# Tuning a minibinder against a universal stress protein

The target is a universal stress protein from Haloplanus: MPRTHLVVVNDGHNLHSALDYTCETFPDDTIVGLYVDTADDGPRSIRWDDSATPATDWIDGHREEARRHFDDAQAVADKYGVTLETVAAFGKLTDVIRQYCTQHSITTVIVGTADRDAFSSYVVADDVTRIANTAPVPVVVV

The starting design is an 89-residue minibinder: MDIKELLKGFSNDEKRRILMIALSAAIELSQSGEPYSEEEIKEKIKELLENNDYFDEEDKEVFEKHKDVVVRVVKEFEEKFGYFYFSIN

Predicted starting complex, target first:
Amino acid sequence: MPRTHLVVVNDGHNLHSALDYTCETFPDDTIVGLYVDTADDGPRSIRWDDSATPATDWIDGHREEARRHFDDAQAVADKYGVTLETVAAFGKLTDVIRQYCTQHSITTVIVGTADRDAFSSYVVADDVTRIANTAPVPVVVV
Amino acid sequence: MDIKELLKGFSNDEKRRILMIALSAAIELSQSGEPYSEEEIKEKIKELLENNDYFDEEDKEVFEKHKDVVVRVVKEFEEKFGYFYFSIN
Repeated sequence: MPRTHLVVVNDGHNLHSALDYTCETFPDDTIVGLYVDTADDGPRSIRWDDSATPATDWIDGHREEARRHFDDAQAVADKYGVTLETVAAFGKLTDVIRQYCTQHSITTVIVGTADRDAFSSYVVADDVTRIANTAPVPVVVV
Repeated sequence: MDIKELLKGFSNDEKRRILMIALSAAIELSQSGEPYSEEEIKEKIKELLENNDYFDEEDKEVFEKHKDVVVRVVKEFEEKFGYFYFSIN
């Protein structure tokens, strides 16, 4: 039975530590980087016209943002010779994790603690607590 | 089918409203991890139009009049841009 680990790559979740731990601990397993896009600005931020271009630009911008997060994650994994699989979704972090784990064979969820860069430590700590309480699989907090 | 062709013949105001409704629905639907039926798409849109102050009564009228077009645009966004769980790898 293949083992697959889901690593949160969102801003503020100490990506480097989470990936260092995961790649060192599970070098022969499948590692999936998960980026969850809350789309907080949503369609209200779009300067609409009568064409599809503003919507497609908005979608493309969010896909590019996910790609940047995956590129950063892959750069860490490269140190270990690991190629990440990647998945991105719109939604709330805890809901996406729970849903993904119920739909896929996930062995472990790995989530980093607060990053000192851009996020309030309270927001990250709340996410970690909610993930640990709702995920249907073991959660490792790094 | 190109979204521009789907919207051919609509007024500029109608096009804008259809696009805004459809994108809002596509974002909400992307959270599920499963494809939605056309009826589930319609129900999500009704929920959004009722529960979101961003939409007005004309948005509701446009949707009621052009439900099938709005649903088709949602599917075009989903098909072209992968609103579900997507892999960039």

The binder's second helix lies along a target loop carrying Trp48, Asp49 and Asp50, and reaches Trp58 and Ile59 on the adjoining helix. Its fifth helix also meets target Ile59, while its tail runs beside the target strand around Ala88.

All structures and changes in binding here are computational predictions, unconfirmed by measurement. Each mutant is made from the baseline, the best design so far, and compared with it. Swapped residues are always the binder's, and the residues they touch are the target's.

Mutant 1 pairs Ser32→Leu with Phe77→Glu. Ser32 grazes target Gln99 and Gln103, and Phe77 rests on Ala55 and Ile59. In the model, the pair appears to compromise binding severely, and no reliable pose emerges. A charge against that nonpolar patch is the likely problem, though Leu32 may contribute.

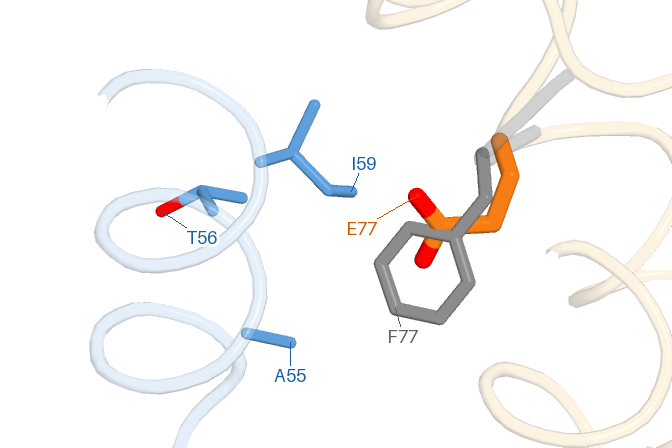
Phe77→Glu laid onto the earlier pose near target Ala55, Thr56 and Ile59, with the old side chain gray, the new one orange and target residues blue. In every panel, a dashed line is a polar contact in that particular model; some don't hold up in repeat predictions, and the text doesn't count them.

Mutant 2 combines Tyr54→Phe, Phe84→Met and Phe86→Trp. Tyr54 leans on target Arg44 and Phe84 brushes Ala88, while Phe86 contacts Arg63, Ala66 and Ala88, sharing a backbone hydrogen bond with the last. The predicted interaction loses strength against the baseline. Without a trustworthy pose, no single swap can be blamed.

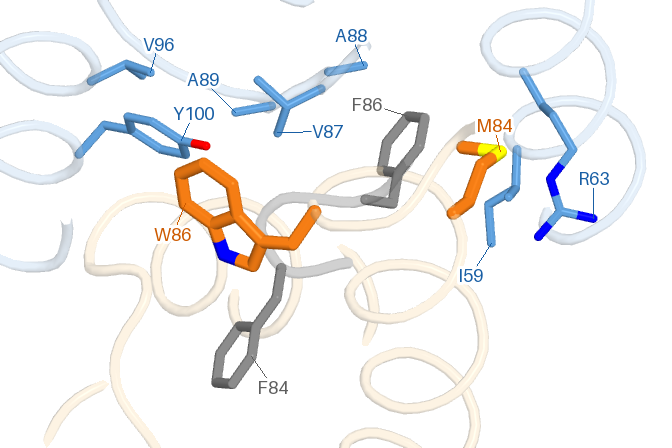
Phe86→Trp and Phe84→Met near target Arg63, Ala88 and Tyr100.

Mutant 3 makes Ile3→Phe, Leu19→Arg and Phe86→Leu. Ile3 touches target Ala52, Leu19 nestles against Trp48, Ser51 and Ala52, and Phe86 sits as before. Affinity is estimated to be far lower, and the model cannot place the binder with confidence. Forcing a long, charged arginine into Leu19's snug spot is one plausible cause.

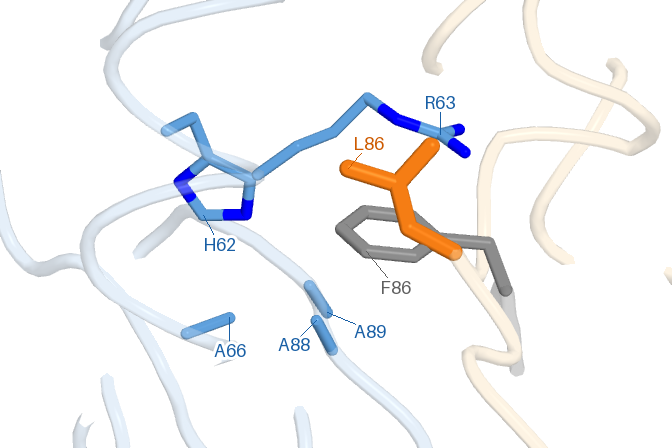
Phe86→Leu near target Arg63, Ala66 and Ala88.

Mutant 4 has Lys15→Arg and Gln31→Lys, at residues touching target Asp50 and Gly91 respectively. It is predicted to bind more tightly and becomes the baseline. Arg15 forms a salt bridge with Asp50, Lys31 adds contact with Phe90, and binder Tyr54 gains a hydrogen bond to target Trp48. Arginine's broad charged tip suits a carboxylate, which may help, but the two swaps share the credit.

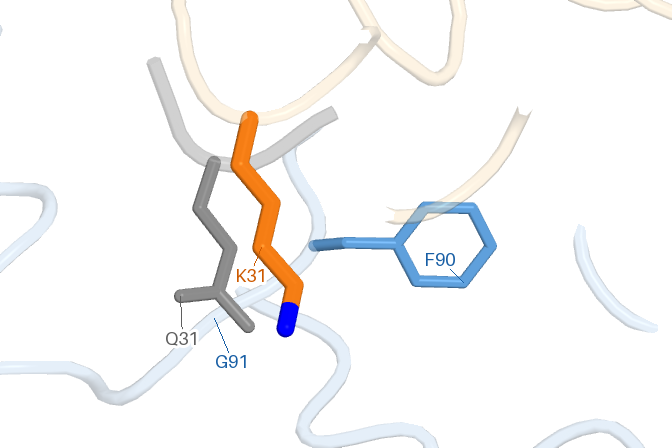
Gln31→Lys beside target Phe90 and Gly91.

Mutant 5 brings Ile27→Leu, Asp53→Trp and Tyr85→Met. Ile27 touches target Pro43, Trp58 and Phe90, Asp53 forms a salt bridge with Arg44, and Tyr85 lies on Ala89 and Phe90. Predicted binding suffers badly, with no dependable pose. Giving up a charge pair and an aromatic ring together may be too much.

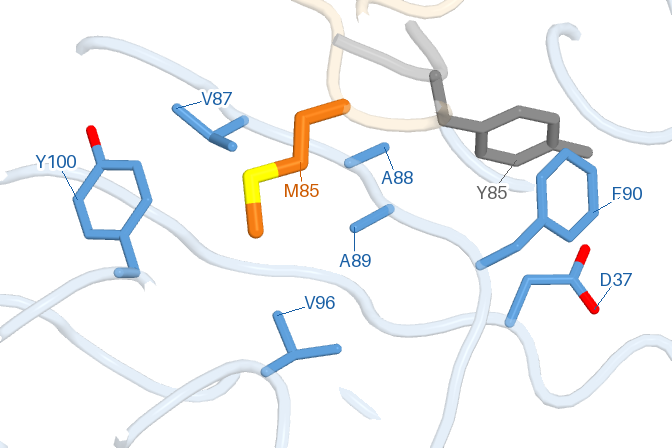
Tyr85→Met near target Val87, Ala89 and Phe90.

Mutant 6 is the single swap Phe81→Met, replacing a ring set against target Trp58, Ile59 and Phe90. The modelled interaction gains a great deal of strength, so Met81 is carried forward. It keeps Ile59 and Phe90, and its backbone hydrogen-bonds to Arg63. A flexible nonpolar chain probably fits this space better than a rigid ring.

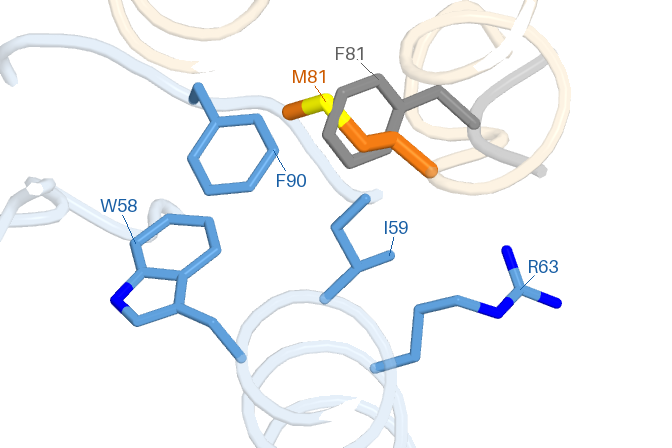
Phe81→Met among target Trp58, Ile59, Arg63 and Phe90.

Mutant 7 joins Arg16→Lys with Met81→Ala. Arg16 lies across target Trp48 and Asp49, and Met81 holds the contacts just described. Estimated affinity falls far below the baseline's, and no convincing pose is found. Alanine is probably too short to fill methionine's space, although the lysine may also cost something.

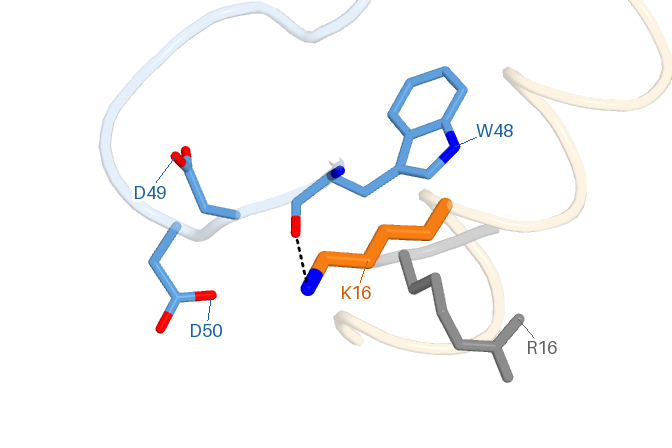
Arg16→Lys near target Trp48, Asp49 and Asp50.

Mutant 8 is Phe84→Asp, at a tail position with no lasting target contact. It is expected to bind less tightly. The aspartate finds no partner either, and although binder Tyr85 picks up target Arg63, the contacts do not explain the drop.

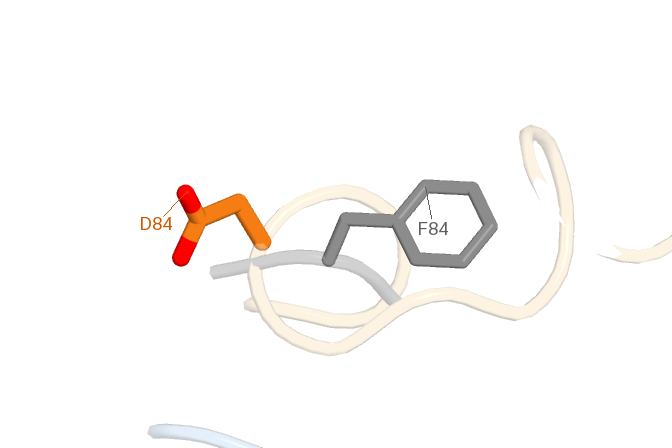
Phe84→Asp, with no target residue close enough to draw.

Mutant 9 makes Ser30→Trp, Tyr85→Trp and Phe86→Trp. In this baseline, Ser30 touches target Phe90, Tyr85 touches Val87, and Phe86 reaches Val87, Val96, Tyr100 and His104. The trio appears to boost modelled binding, and all three stay. Trp30 spans Ile59 and Phe90. Trp85 spreads from the strand to Val96, Tyr100 and His104 and hydrogen-bonds to Gln103, while Trp86 takes Arg63, Ala66 and the backbone bond with Ala88. Larger rings likely cover more nonpolar surface, but Trp86 was also in mutant 2, so its value may depend on its neighbors.

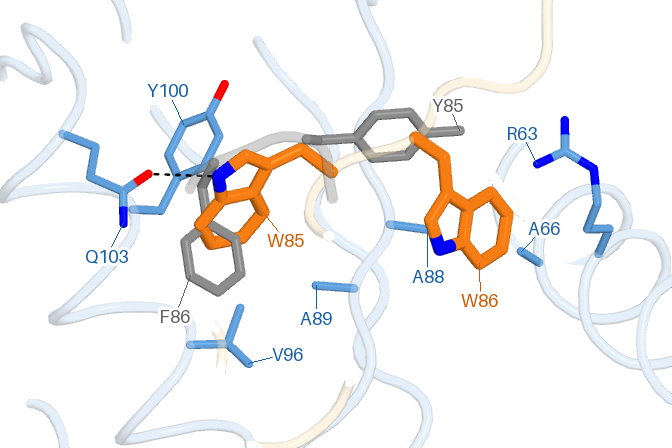
Phe86→Trp and Tyr85→Trp near target Arg63, Ala88, Tyr100 and Gln103, with the old binder laid onto the new pose.

Mutant 10 combines Arg16→Gln, Asn52→His and Phe77→Tyr. Arg16 touches target Trp48 and Asp49, Asn52 hydrogen-bonds to Arg44, and Phe77 covers Ala55 and Ile59. The predicted interaction keeps about the same strength, so the baseline stands. Each replacement preserves those contacts, suggesting some tolerance, though binder Asp53 loses its salt bridge and Tyr54 its bond to target Trp48.

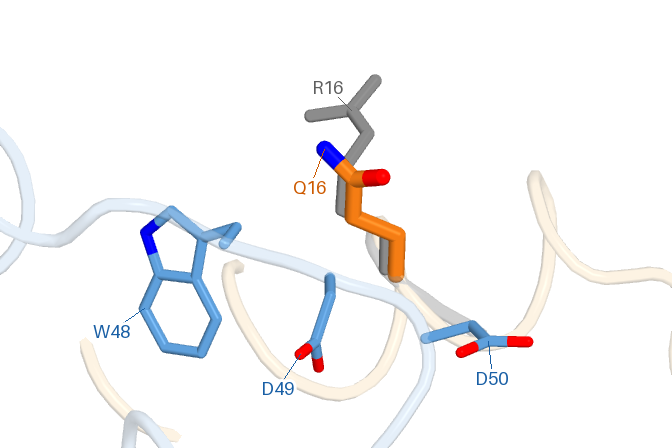
Arg16→Gln beside target Trp48, Asp49 and Asp50.

Mutant 11 has Met81→Phe, Phe84→Trp and Ser87→Tyr. Met81 touches target Ile59, Arg63 and Phe90, Phe84 skims Ala88 and Ala89, and Ser87 hydrogen-bonds to Thr86. Affinity is estimated to be much lower. Phe81 touches Thr56 and Ile59 but misses Phe90, Trp84 only skims the strand, and Tyr87 trades hydrogen bonds for contact with Val87. Binder Phe77 and Lys80 also lose target Ile59, so the ring at 81 may be unsettling its helix.

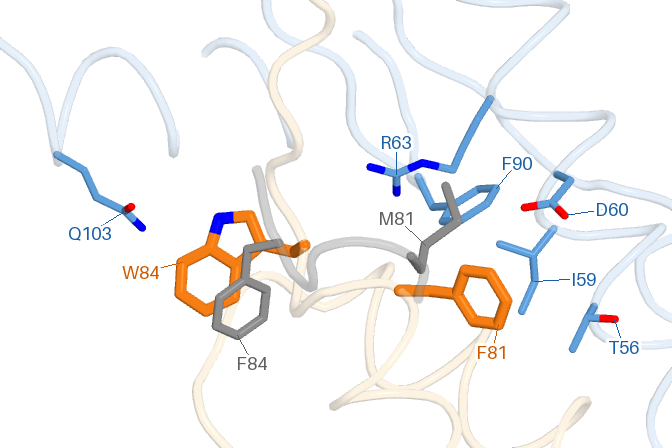
Met81→Phe and Phe84→Trp near target Thr56, Ile59, Arg63 and Phe90.

Mutant 12 makes Arg15→Lys, Arg16→Asp and Ile27→Met. Arg15 pairs with target Asp50, Arg16 touches Trp48 and Asp49, and Ile27 meets Gly42, Pro43 and Trp58. It is predicted to bind far less tightly, and its pose is unresolved. Since neutral glutamine seemed tolerable at 16, repulsion between Asp16 and the target's aspartates is a reasonable suspect.

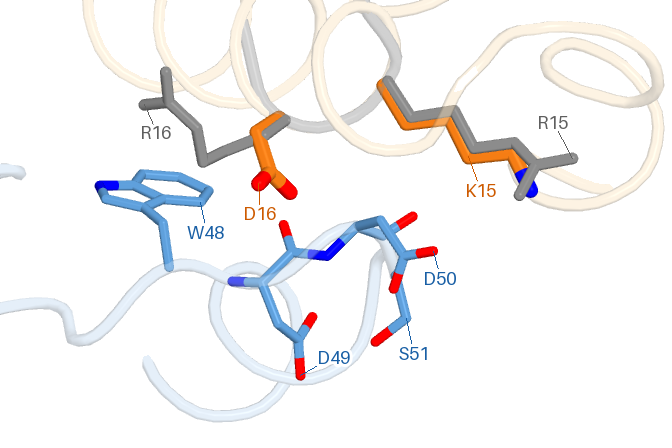
Arg16→Asp and Arg15→Lys laid onto the earlier pose near target Trp48, Asp49 and Asp50.

Mutant 13 brings Arg15→His, Lys31→Gln and Lys80→Met. Arg15 pairs with target Asp50, Lys31 touches Ala39 and hydrogen-bonds to Thr38's backbone, and Lys80 lies on Thr56 and Ile59 while pairing with Asp60. The swaps appear to weaken computed binding. His15 touches only Ser51, Gln31 keeps just the hydrogen bond, and Met80 keeps just the packing. Losing both salt bridges is the likely cost.

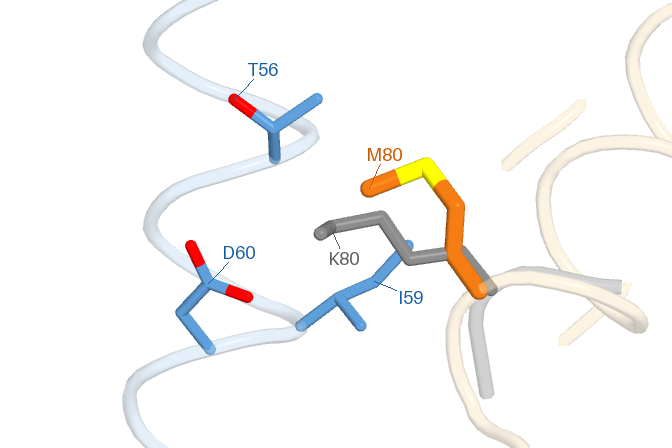
Lys80→Met beside target Thr56, Ile59 and Asp60.

Mutant 14 pairs Ile27→Val with Trp30→Ala. Ile27 contacts target Gly42, Pro43 and Trp58, and Trp30 covers Ile59 and Phe90. The modelled interaction loses strength. Val27 retains only Trp58 and Ala30 only Phe90, so the smaller side chains probably leave the interface underfilled.

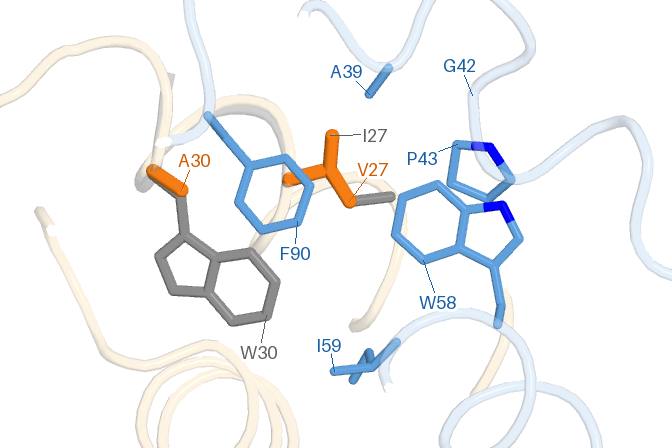
Ile27→Val and Trp30→Ala near target Pro43, Trp58, Ile59 and Phe90.

Mutant 15 combines Met20→Gln, Ser24→Thr and Phe84→Asp. Met20 rests on target Trp48, Ser24 grazes Pro43, and Phe84 brushes Ala88 and Ala89. Estimated affinity is higher, making this the baseline. Gln20 keeps Trp48, Thr24 settles on Pro43, and Asp84 forms a salt bridge with Arg63. The same aspartate had no partner in mutant 8, so the intervening tryptophans may help position it, though the gain belongs to all three swaps together.

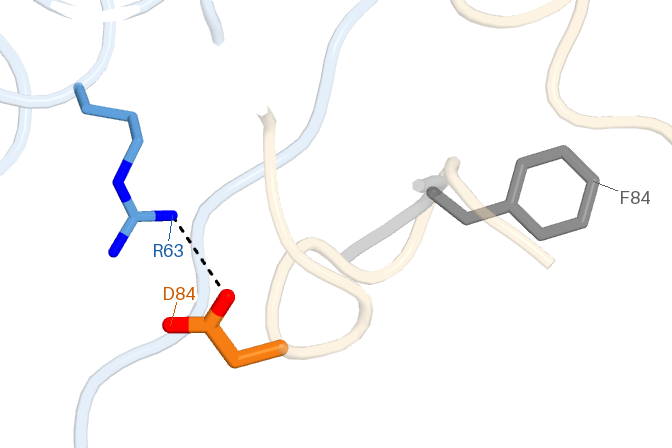
Phe84→Asp beside target Arg63, with the old binder laid onto the new pose.

Mutant 16 is Met81→Tyr, where methionine now touches target Ile59, His62, Arg63 and Phe90. It is predicted to bind much less tightly. Tyr81 hydrogen-bonds to Asp60 but loses His62 and Phe90. The binder shifts, and its Arg15 no longer forms a salt bridge with target Asp50. Again a ring seems to fit poorly here, even with an added hydrogen bond.

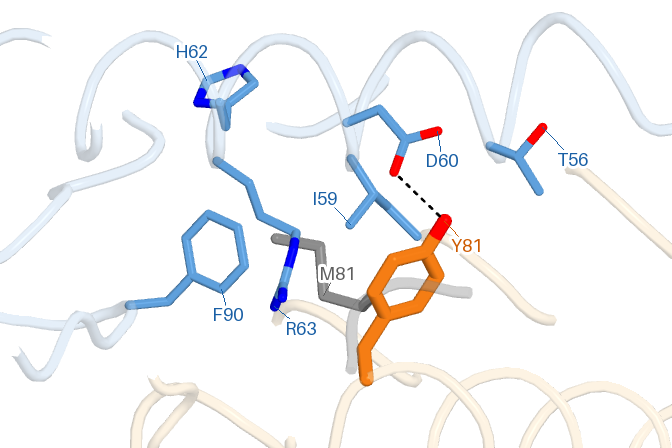
Met81→Tyr among target Ile59, Asp60, His62, Arg63 and Phe90.

Mutant 17 makes Trp30→Ile, Met81→Tyr and Ser87→Met. Trp30 touches target Phe90, Met81 sits as before, and Ser87 has no stable contact. Modelled binding deteriorates sharply, leaving no credible pose. Tyr81 could account for this, given its effect alone.

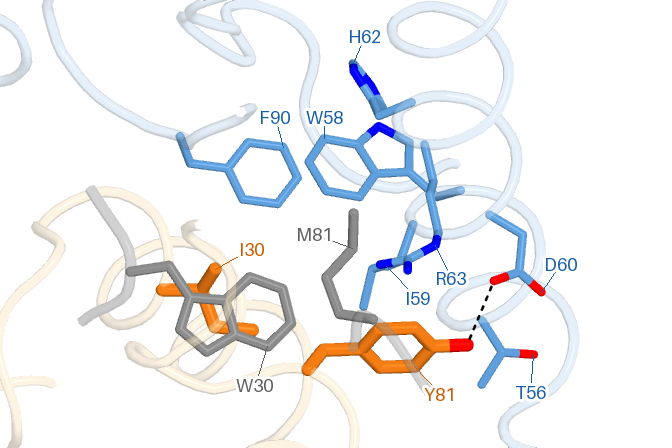
Met81→Tyr and Trp30→Ile near target Trp58, Ile59, Arg63 and Phe90.

Mutant 18 is Glu34→Pro, at a loop residue with no consistent target contact. The predicted interaction is weaker than the baseline's. Proline makes no contact either, while binder Trp30 gains target Ile59 and Met81 loses His62. Those changes give no clear explanation, though proline may constrain the loop.

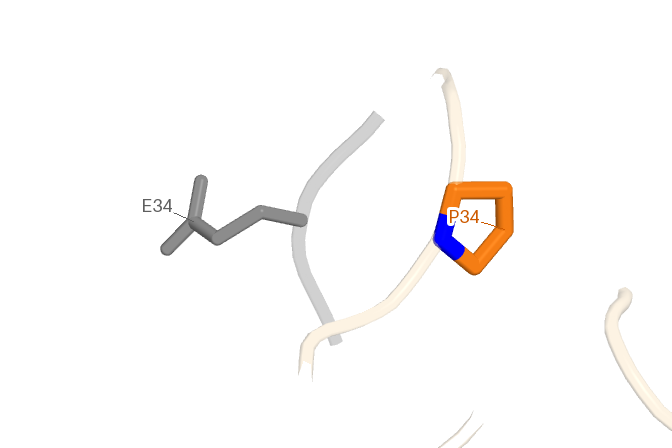
Glu34→Pro with the old binder laid onto the new pose and no target residue close enough to draw.

The best design overall is mutant 15, which has a confidently modelled interface and is predicted to bind far better than the start. It carries Lys15→Arg, Met20→Gln, Ser24→Thr, Ser30→Trp, Gln31→Lys, Phe81→Met, Phe84→Asp, Tyr85→Trp and Phe86→Trp.

Its sequence is: MDIKELLKGFSNDERRRILQIALTAAIELWKSGEPYSEEEIKEKIKELLENNDYFDEEDKEVFEKHKDVVVRVVKEFEEKMGYDWWSIN

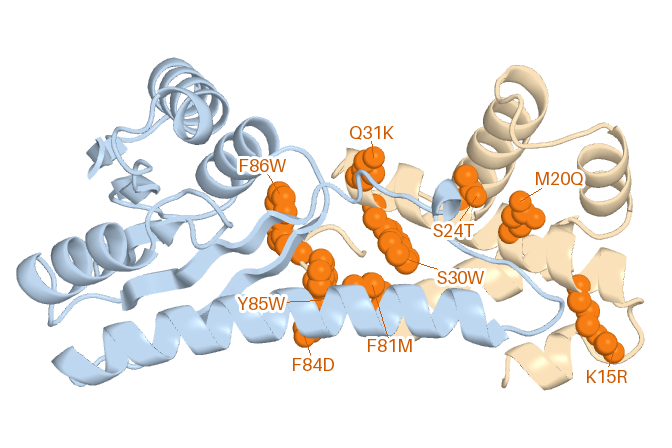
The final complex, with the target pale blue, the binder pale orange and side chains that differ from the start as orange spheres.

So what does this target want? The predictions favor a well-filled nonpolar center. Binder Leu19, Leu23, Ile27, Trp30 and Phe77 cover the surface formed by target Trp48, Ala55, Trp58, Ile59 and Phe90. The clearest preference, supported by single swaps, is for flexible methionine at binder position 81 over phenylalanine or tyrosine.

They also favor large aromatics in the binder's tail. In the final model, Trp85 covers target His62, Ala66 and Phe90, while Trp86 reaches Val96, Tyr100 and His104 and bonds to Ala88's backbone. The two have roughly traded places since mutant 9, so their exact placement is less certain.

Around that center, the models favor matched charges: binder Arg15 with target Asp50, binder Asp53 with target Arg44, and binder Asp84 with target Arg63, provided it can reach. They disfavor rings at binder position 81 and proline at 34. On weaker evidence from combined swaps, they also argue against charges at 19 or 77, an acid at 16, and smaller side chains at 27, 30 or 81.